The target was a FixH family protein from Paenibacillus, and the binder an antibody Fv.

Target sequence: MIQVDLVLPTGPVETLQSVPFEARVTQGEEPVADAQEVSFEFRLVGQDEHDLIDANHVENGSYRIDKTFEAEGTYEVTAHVTARGMHVMPKKEIVVGNPGKK

Starting heavy and light chains, each numbered sequentially from its first residue: VH: QVQLVQSGAEVKKPGSSVKVSCKASGGNFEYDIFGWVRQAPGQGLEWVGSVLPILGSTNYARKFQGRVTITADKSSNIAYMELTSLRFEDTAVYYCARAIQEELSDTIYPNLGAFDVWGQGTTVTVSS VL: QSALTQPPSASGSPGQSVTISCTGTYNDGGDLLFVSWYQQHAGKVPKLMIFEDSKRPSGVPDRFSGSKSGNTASLTVSGLQAEDEADYYCSSYDLSLRATVFGGGTKLTVL

Predicted starting complex, target first:
């Protein structure tokens, strides 16, 4: 089985900033540097639209992208990883800006 | 519960093309993997290819490369398989199928090669 | 050609156990990957009985069990019943081809 650790940025996330996202892909203790496909999906909660960003391998099984958010809100972030005969898609939420303030 | 309903039987001439549809209901179409498996009369199962609708990613069996196109329309929840340059040996029942999913914590694990939901099949007859 | 070899037939009496083998003949000599087993009654669509070598989908009775060792997988049907009479197919995933491969099938007869 492959494991995918979807790594979110630390600290507050604001609109109109370049924000890094990372997927760390391993099988057992070994890094998976040869994933067939890695793509990040961003979906604003309450919307049907999503943004897909393909990621490149950087090092040691790490796949990275930079994302700029144009709207405040809670986003679902899904890392789509195809490797070793598997497709794995961990999902996390991230808050951009201060949606609850309004 | 997921259900797959396929288009009706087709009779085609050699050299022509066929496009089979597979309407999915009851699931989360974008995040499923759909495969196409065929079975010639009296023969075994043969994988044709698969699609992941969210990414549009496809894989095809080598013998069909260049003749098959598998697509997914997320707006209608329909997967398609088009096979061109038809030959007599393409006569078969063509099944669409959905890959089984597992959920562990906050991660969904579709299995690329294990199909748990099957359409009823579409008979394609290639005849002159 | 199929790269997975199954016996063309198998048989057993009610209440007995039957084991169907599935052997890889891939040129890389590696272990089978993600073995699945399908049951198909005459005129019916295939049904997934085993996936990921030994896991059972919901609704499949535990008298169906799968195992794998190296390049050989096995489906064991214990407590054999008349309704188990069907064709059985194994499948495996080939990493280099990025393809699912099916075995040729085994016709199981209940005597």
């Amino acid at each position: 089985m492959i494991q995918v650790d979807l790594v979110l940025p630390t600290g507050p996330v604001e609109t109109l900033q370049s924000v890094p996202f990372e997927a760390r892909v391993t099988q057992g203790e070994e890094p998976v540097a040869d994933a067939q496909e890695v793509s990040f999906e961003f979906r604003l909660v309450g919307q049907d639209e999503h943004d897909l960003i393909d990621a490149n391998h950087v090092e040691n099984g790490s796949y990275r992208i930079d994302k700029t958010f144009e709207a405040e809100g809670t986003y679902e972030v899904t890392a789509h990883v195809t490797a070793r005969g598997m497709h794995v898609m961990p999902k996390k939420e991230i808050v951009v800006g201060n949606p609850g303030k309004k | 519960q997921v259900q797959l309903v396929q288009s009706g039987a087709e009779v085609k001439k050699p050299g022509s093309s066929v496009k089979v549809s597979c309407k999915a209901s009851g699931g989360n179409f974008e995040y499923d993997i759909f495969g196409w498996v065929r079975q010639a009369p009296g023969q075994g199962l043969e994988w044709v290819g698969s699609v992941l609708p969210i990414l549009g990613s496809t894989n095809y069996a080598r013998k069909f490369q260049g003749r098959v196109t598998i697509t997914a329309d997320k707006s209608s929840n329909i997967a398609y398989m088009e096979l061109t340059s038809l030959r007599f040996e393409d006569t078969a029942v063509y099944y669409c199928a959905r890959a089984i999913q597992e959920e562990l914590s906050d991660t969904i694990y579709p299995n690329l090669g294990a199909f748990d939901v099957w359409g009823q099949g579409t008979t394609v007859t290639v005849s002159s | 050609q199929s790269a997975l070899t199954q016996p063309p037939s198998a048989s057993g009496s009610p209440g007995q156990s039957v084991t169907i083998s599935c052997t890889g003949t891939y040129n890389d000599g590696g272990d089978l990957l993600f073995v699945s087993w399908y049951q198909q009654h005459a005129g019916k669509v295939p049904k997934l009985m085993i996936f990921e070598d030994s896991k059972r989908p919901s609704g499949v009775p535990d008298r169906f069990s799968g195992s794998k060792s190296g390049n050989t997988a096995s489906l064991t049907v214990s407590g054999l019943q008349a309704e188990d009479e069907a064709d059985y197919y194994c499948s495996s995933y080939d990493l280099s081809l990025r393809a699912t491969v099916f075995g040729g099938g085994t016709k199981l007869t209940v005597l």

Structures and binding effects alike were calculated by computer; none was measured in an experiment.

## Trial 1: light-chain Arg98→Asn

Light-chain Arg98 sat in the third light-chain loop (CDR-L3), where its long side chain lay against the target's Gln36. The swap put a shorter, uncharged side chain there.

If Arg98→Asn were tested, it was predicted to come out about level with the working design, which stayed as it was.

In the model, Asn98 only grazed Gln36. Arginine's contact was probably worth little, since losing most of it cost almost nothing.

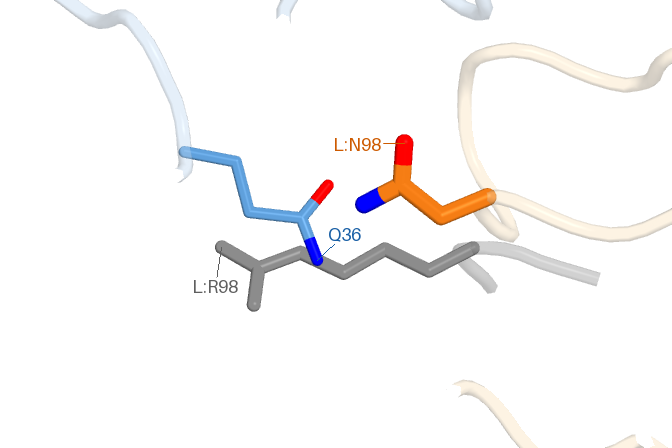
Light-chain Arg98→Asn beside the target's Gln36, with the old side chain in gray, the new one in orange and the target in blue. The close-ups each come from a single predicted structure, whose polar contacts are dashed; some don't hold up in repeat predictions, and the text doesn't count them.

## Trial 2: heavy-chain Glu102→Lys with light-chain Tyr93→Phe

Heavy-chain Glu102, in CDR-H3, had no steady contact with the target, and its swap reversed a charge. Light-chain Tyr93, in CDR-L3, rested against the target's Gly85. Its swap kept the aromatic ring but removed the hydroxyl.

Looking at the pair, the predicted binding verdict was strongly unfavorable, and neither swap was kept.

The mutant could not be placed on the target with confidence, so its new contacts cannot be read. The charge reversal was the more drastic chemical change, but the trial cannot separate the two effects.

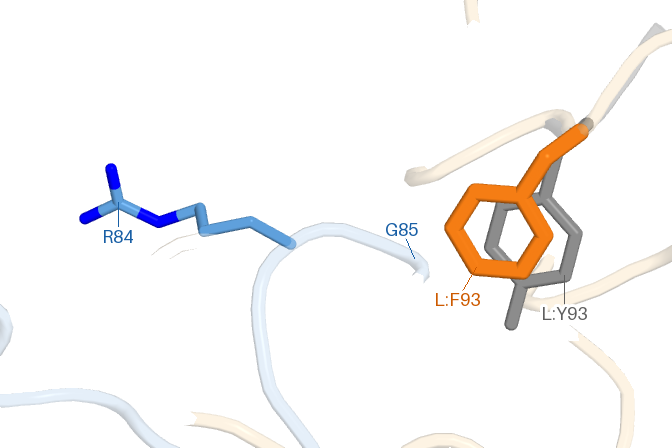
Light-chain Tyr93→Phe near the target's Arg84 and Gly85, with the mutant laid onto the earlier design's pose.

## Trial 3: heavy-chain Asp106→Leu

Heavy-chain Asp106, in CDR-H3, paired with the target's Lys91 through a hydrogen bond between the two backbones. Leucine still has a backbone, but it replaces a negative charge with a greasy side chain.

Flagging Asp106→Leu: probably far looser than the working design, by prediction. The aspartate stayed.

No reliable placement emerged for this mutant either. One plausible reason is the loss of a negative charge close to the positively charged Lys91.

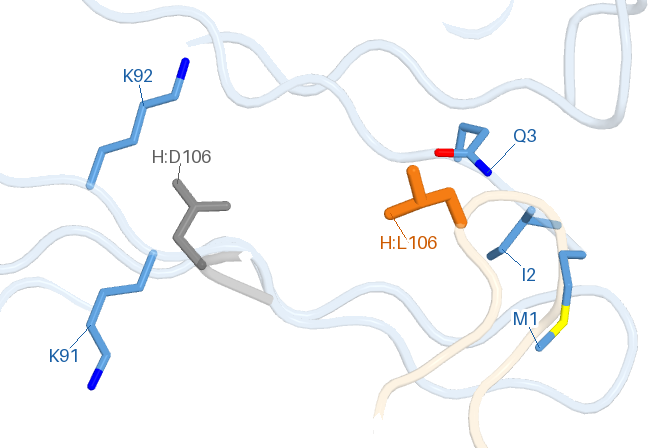
Heavy-chain Asp106→Leu near the target's Lys91, Lys92 and Met1, with the mutant laid onto the earlier design's pose.

## Trial 4: heavy-chain Tyr31→Ile with heavy-chain Leu55→Arg

Heavy-chain Tyr31, in CDR-H1, hydrogen-bonded to the target's Glu41 and Arg43 and lay against Glu41, His80 and Met89. Heavy-chain Leu55, in CDR-H2, nestled among the target's Glu37, Ser39, Leu52 and His80. One swap removed an aromatic ring and its hydroxyl; the other put a positive charge where a greasy side chain had been.

Following both swaps, the modelled binder–target complex showed severely impaired binding. The working design was unchanged.

The model gave no trustworthy pose, so no replacement contacts can be named. Isoleucine cannot make tyrosine's side-chain hydrogen bonds, which may have contributed, but the share owed to each swap is unknown.

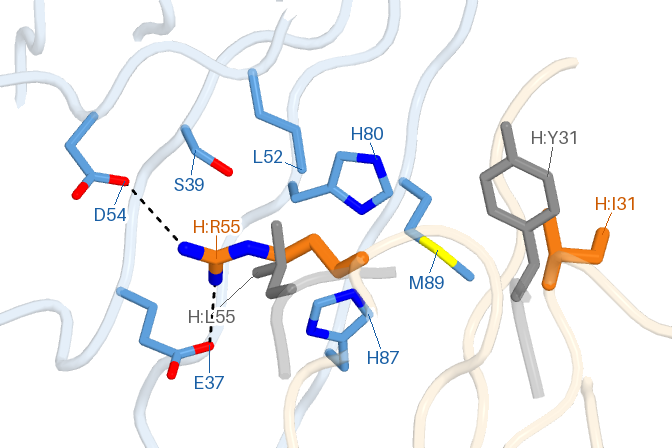
Heavy-chain Tyr31→Ile and Leu55→Arg among target residues including Glu37, Leu52, His80 and Met89.

## Trial 5: heavy-chain Tyr31→Asn

This mutant changed heavy-chain Tyr31 alone. The tyrosine still had its hydrogen bonds to the target's Glu41 and Arg43 and its broad contact with Glu41, His80 and Met89. Asparagine is polar, but smaller and without a ring.

If Tyr31→Asn were tested, it was predicted to come out behind the working design, so tyrosine was retained.

Asn31 kept only the contact with Met89. Heavy-chain Glu30 also ended up close to the target's Glu41, placing two negative charges near each other. The lost aromatic surface and hydrogen bonds probably explain the decline: polarity alone did not replace the tyrosine.

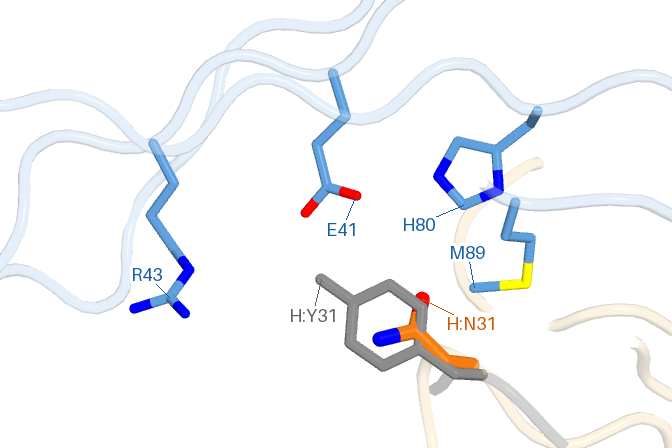
Heavy-chain Tyr31→Asn near the target's Glu41, Arg43, His80 and Met89.

## Trial 6: heavy-chain Ser57→Glu

Heavy-chain Ser57, in CDR-H2, was a small residue hydrogen-bonded to the target's Glu37. The swap introduced a longer, negatively charged side chain.

Looking at Ser57→Glu, the predicted binding verdict was strongly unfavorable, and serine stayed in the working design.

The mutant's position on the target was too uncertain to interpret. Repulsion is the likely problem, because the swap brought a negative charge to a spot facing the negatively charged Glu37.

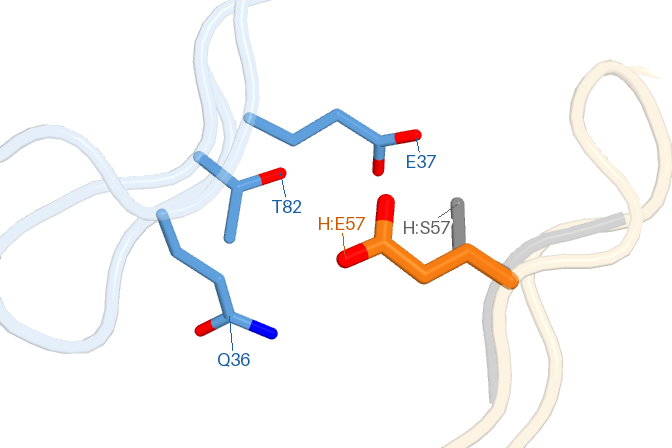
Heavy-chain Ser57→Glu near the target's Gln36, Glu37 and Thr82, with the mutant laid onto the earlier design's pose.

## Trial 7: heavy-chain Leu52→Thr with heavy-chain Ser57→Asn

Both positions lie in CDR-H2. Heavy-chain Leu52 rested against the target's His87, while heavy-chain Ser57 hydrogen-bonded to Glu37. The swaps made position 52 smaller and more polar, and position 57 larger but still uncharged.

Flagging the pair: probably looser than the working design, by prediction. Neither swap was carried forward.

The binder settled in a different pose. Thr52 came only marginally near the target's Pro9, and Asn57 hydrogen-bonded to Gln17. Losing leucine's greasy surface may have weakened the original arrangement, though the trial cannot say which swap caused the shift.

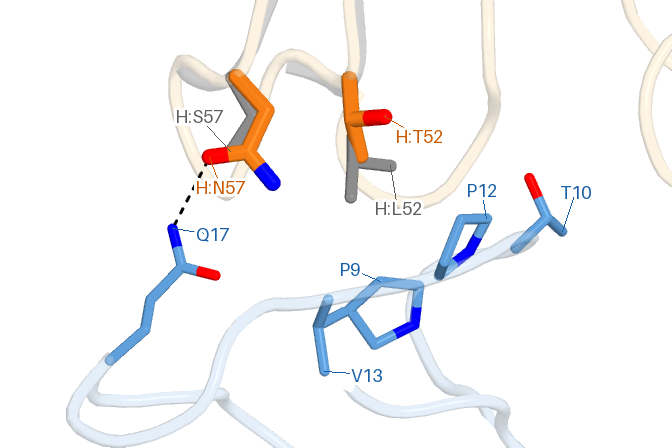
Heavy-chain Leu52→Thr and Ser57→Asn near target residues including Pro9 and Gln17, with the old binder laid onto the new pose.

## Trial 8: heavy-chain Ser105→Gly with light-chain Leu97→Gln

Heavy-chain Ser105, in CDR-H3, and light-chain Leu97, in CDR-L3, both lacked steady contact with the target. Glycine removed a side chain; glutamine exchanged a greasy side chain for a polar one.

Following both swaps, the modelled binder–target complex showed greatly improved binding. Gly105 and Gln97 entered the working design together.

Neither new residue touched the target steadily, so direct contacts do not explain the gain. It may have come through the shape or stability of the loops, but that is a guess, and the two swaps were never separated.

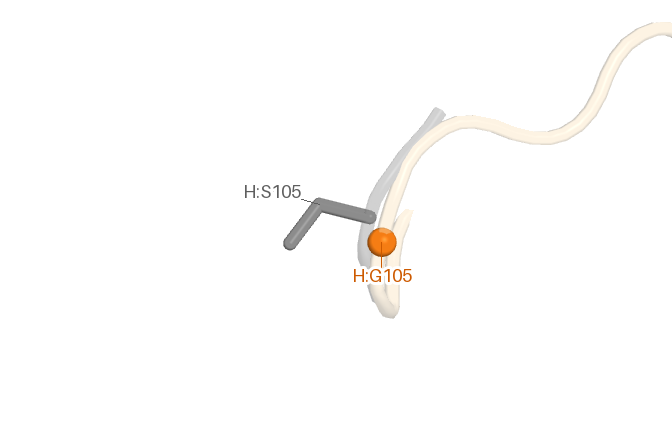
Heavy-chain Ser105→Gly, with no target residue close enough to be drawn.

## Trial 9: light-chain Phe34→Tyr

Light-chain Phe34, in CDR-L1, lay against the target's Gly85 and Met86. The swap kept the ring and added a hydroxyl.

If Phe34→Tyr were tested, it was predicted to come out about level with the working design, so phenylalanine stayed.

Tyr34 kept both contacts and gained a side-chain hydrogen bond to the backbone of the target's Arg84. Heavy-chain Tyr109 also reached Met86. The extra contacts brought no clear predicted benefit; perhaps the new hydrogen bond merely repaid the cost of burying a polar group.

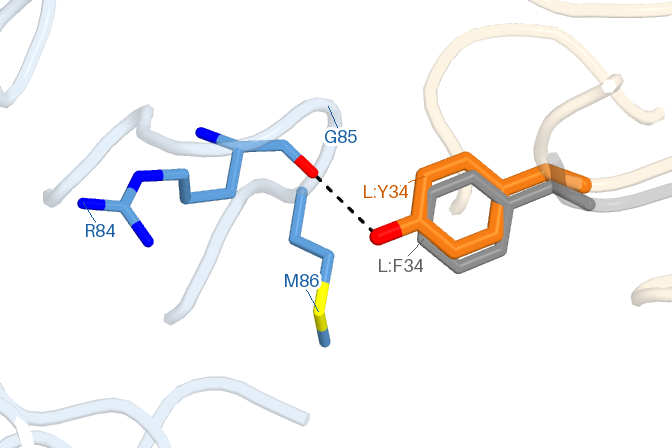
Light-chain Phe34→Tyr near the target's Arg84, Gly85 and Met86.

## Trial 10: heavy-chain Asn59→Asp with heavy-chain Tyr109→Ser

Heavy-chain Asn59, in CDR-H2, made only a marginal contact with the target's Gln36 in the working design. Heavy-chain Tyr109, in CDR-H3, lay against Val88. The swaps added a negative charge at 59 and stripped away a large aromatic ring at 109.

Looking at the pair, the predicted binding verdict was unfavorable, and both original residues remained.

Asp59 lost steady contact with the target, while Ser109 still touched Val88. Serine offers much less surface than tyrosine, which may account for part of the decline, but the added charge could also have contributed.

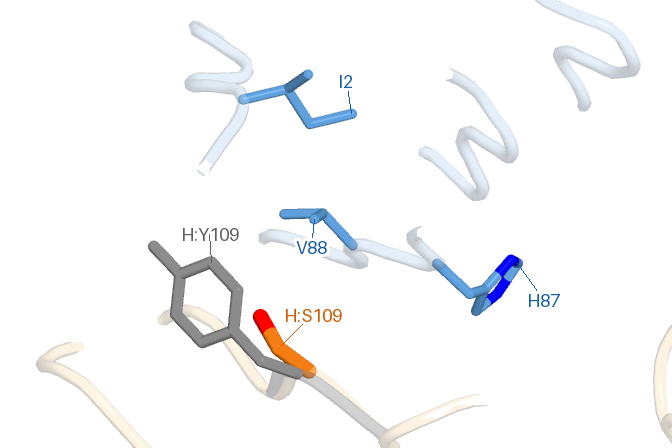
Heavy-chain Tyr109→Ser near the target's Ile2, His87 and Val88.

## Trial 11: heavy-chain Tyr31→Phe with light-chain Arg98→Thr

Heavy-chain Tyr31 now hydrogen-bonded to the target's Glu41 and lay against Glu41, His80 and Met89. Light-chain Arg98 rested on Gln36. Phenylalanine preserved the ring but lost the hydroxyl; threonine was shorter and uncharged.

Flagging the pair: probably far looser than the working design, by prediction. Neither swap was kept.

No dependable pose was found. The missing tyrosine hydroxyl, and with it the hydrogen bond to Glu41, is a reasonable suspect. Still, the threonine swap came along with it, so the cause is not isolated.

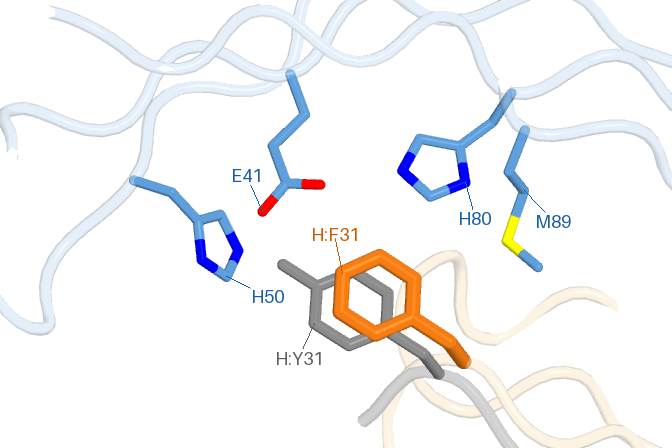
Heavy-chain Tyr31→Phe near the target's Glu41, His50, His80 and Met89.

## Trial 12: heavy-chain Asn59→Tyr with heavy-chain Leu112→Tyr

Heavy-chain Asn59 still only brushed the target's Gln36. Heavy-chain Leu112, in CDR-H3, lay against Gly85 and Met86. Both swaps brought in large aromatic side chains.

Following both swaps, the modelled binder–target complex showed severely impaired binding, and the working design did not change.

Yet the contacts multiplied. Tyr59 reached Thr82, and Tyr112 touched Thr82, Gly85, Met86 and His87. Heavy-chain Tyr109 gained Met86, and light-chain Tyr93 gained Arg84. The contacts therefore do not explain the drop; the added bulk may have strained the fit.

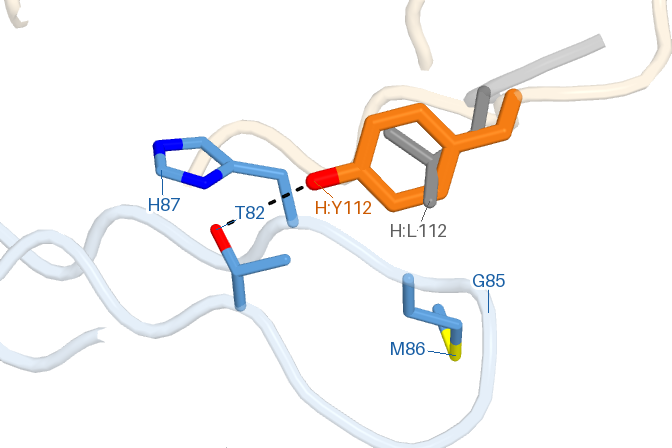
Heavy-chain Leu112→Tyr near the target's Thr82, Gly85, Met86 and His87.

## Trial 13: heavy-chain Tyr109→Trp with light-chain Tyr93→Phe

Heavy-chain Tyr109 lay against the target's Val88, and light-chain Tyr93 against Gly85. Tryptophan was a larger aromatic, while phenylalanine differed from tyrosine only by its missing hydroxyl.

If this mutant were tested, it was predicted to come out far behind the working design. Both tyrosines stayed.

Trp109 kept Val88 and added Met1, Phe93 kept Gly85, and heavy-chain Asn59 gained a hydrogen bond to Gln36. Nothing in these contacts accounts for so large a loss. Tryptophan's size is a possible cause, but the paired swap leaves that open.

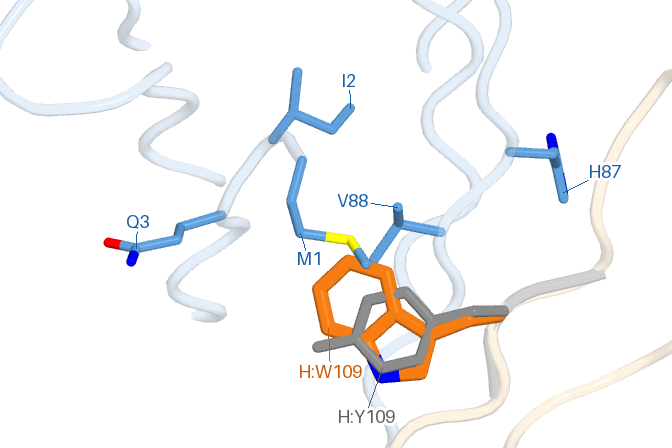
Heavy-chain Tyr109→Trp near target residues including Met1, His87 and Val88.

## Trial 14: heavy-chain Asp32→Glu with heavy-chain Leu104→Asn

Heavy-chain Asp32, in CDR-H1, and heavy-chain Leu104, in CDR-H3, had no steady target contact. The first swap lengthened a side chain while keeping its negative charge; the second replaced a greasy side chain with a polar one.

Looking at the pair, the predicted binding verdict was favorable. Glu32 and Asn104 joined the working design.

Neither touched the target steadily. Heavy-chain Tyr109 gained contact with Met1, but Leu55 lost its contact with Glu37 and Ser57 lost its hydrogen bond there. The contacts leave the improvement unexplained, and it belongs to the pair.

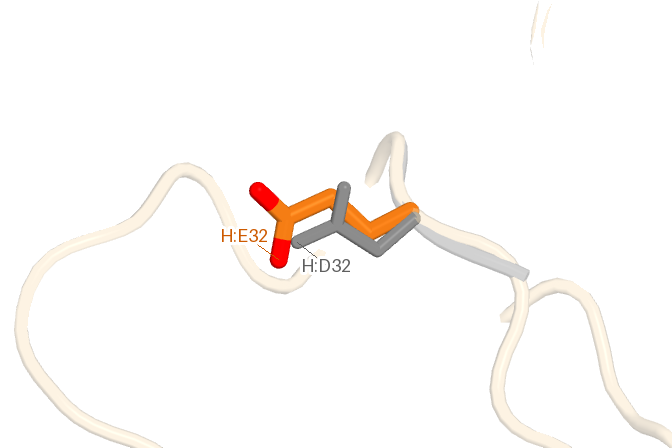
Heavy-chain Asp32→Glu, with no target residue close enough to be drawn.

## Trial 15: heavy-chain Asn59→Ile

Heavy-chain Asn59 was changed alone, from a marginal polar contact with the target's Gln36 to a greasy, branched side chain.

Flagging Asn59→Ile: probably looser than the working design, by prediction. Asparagine remained.

Ile59 also met Gln36 only marginally, although heavy-chain Ser57 regained its hydrogen bond to Glu37. A likely reason is polarity: isoleucine's side chain cannot hydrogen-bond to a polar neighbor such as Gln36.

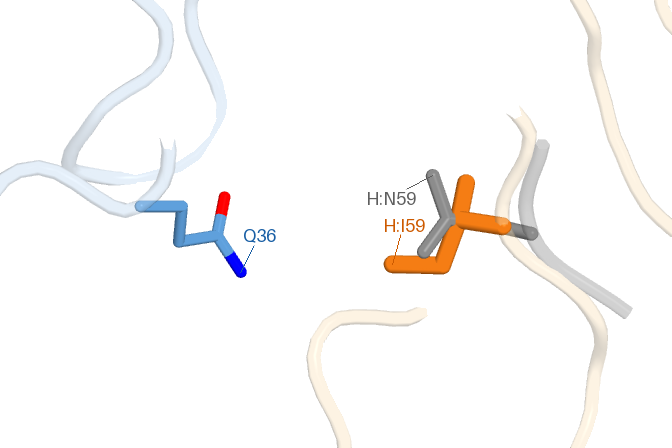
Heavy-chain Asn59→Ile near the target's Gln36.

## Trial 16: heavy-chain Pro110→Ile

Heavy-chain Pro110, in CDR-H3, lay against the target's His87 and Met89. Isoleucine kept a greasy side chain while restoring the backbone N–H that proline lacks.

Following Pro110→Ile, the modelled binder–target complex showed improved binding, and Ile110 was carried forward.

Ile110 kept both contacts and formed a backbone-to-backbone hydrogen bond with His87. Heavy-chain Ile33 reached His87, Leu55 regained Glu37, and Ser57 regained its hydrogen bond to Glu37. The new backbone bond, made without giving up greasy contact, probably helped.

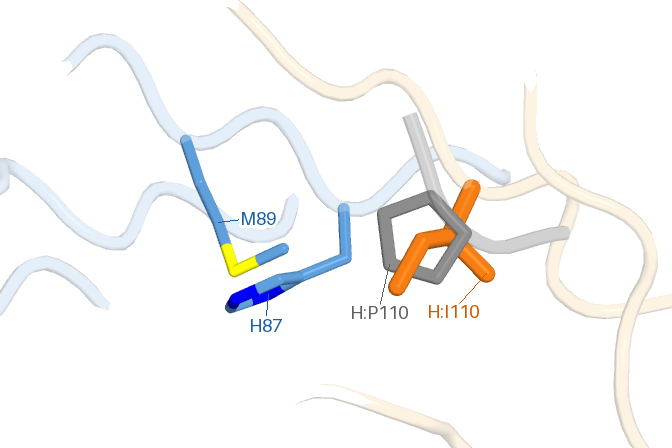
Heavy-chain Pro110→Ile near the target's His87 and Met89.

## The best design

This last mutant was the overall best, predicted to bind far better than the start. It carried heavy-chain Asp32→Glu, Leu104→Asn, Ser105→Gly and Pro110→Ile, plus light-chain Leu97→Gln.

Final heavy and light chains: VH: QVQLVQSGAEVKKPGSSVKVSCKASGGNFEYEIFGWVRQAPGQGLEWVGSVLPILGSTNYARKFQGRVTITADKSSNIAYMELTSLRFEDTAVYYCARAIQEENGDTIYINLGAFDVWGQGTTVTVSS VL: QSALTQPPSASGSPGQSVTISCTGTYNDGGDLLFVSWYQQHAGKVPKLMIFEDSKRPSGVPDRFSGSKSGNTASLTVSGLQAEDEADYYCSSYDLSQRATVFGGGTKLTVL

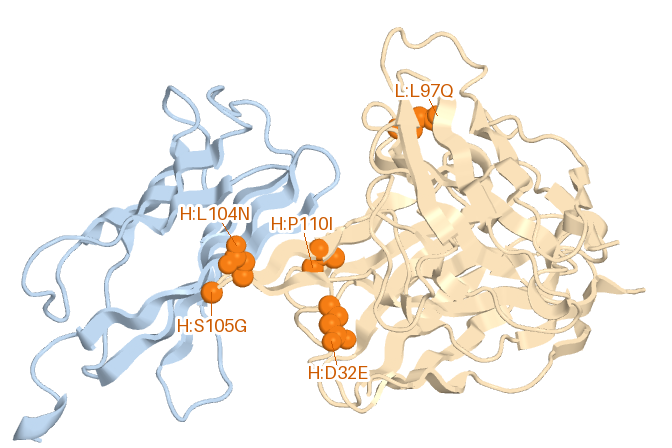
The whole final complex, with the target in pale blue, the binder in pale orange and the side chains that differ from the start as orange spheres.

## What this target wants from a binder

The predictions favored a heavy-chain CDR-H3 lying along the target's Gly85–Lys91 stretch. Backbone hydrogen bonds from positions 106, 108, 110 and 112 anchored it, with greasy side chains at 108, 110 and 112. Aspartate was favored over leucine at 106, and isoleucine over proline at 110. Tyrosine remained the best choice at 109, though its alternatives were tested only in pairs.

Heavy-chain position 31 wanted tyrosine, whose ring and hydroxyl both met the target. Asparagine alone was predicted to be worse; isoleucine and phenylalanine failed only in company. In CDR-H2, greasy residues at 52, 54 and 55 suited the surface around Leu52, His80 and His87, although no trial isolated them. Position 57 favored a small, uncharged serine facing Glu37, and position 59 favored asparagine near Gln36.

The light chain played a supporting part: aromatic residues at 34 and 93 met the Gly85 region, and position 98 tolerated asparagine.

The predictions advise against placing negative charge opposite Glu37, and they give reason for caution about extra bulk at an already filled contact. They also show that more contacts need not mean better predicted binding, and that swaps away from the target can matter for reasons the contacts do not reveal.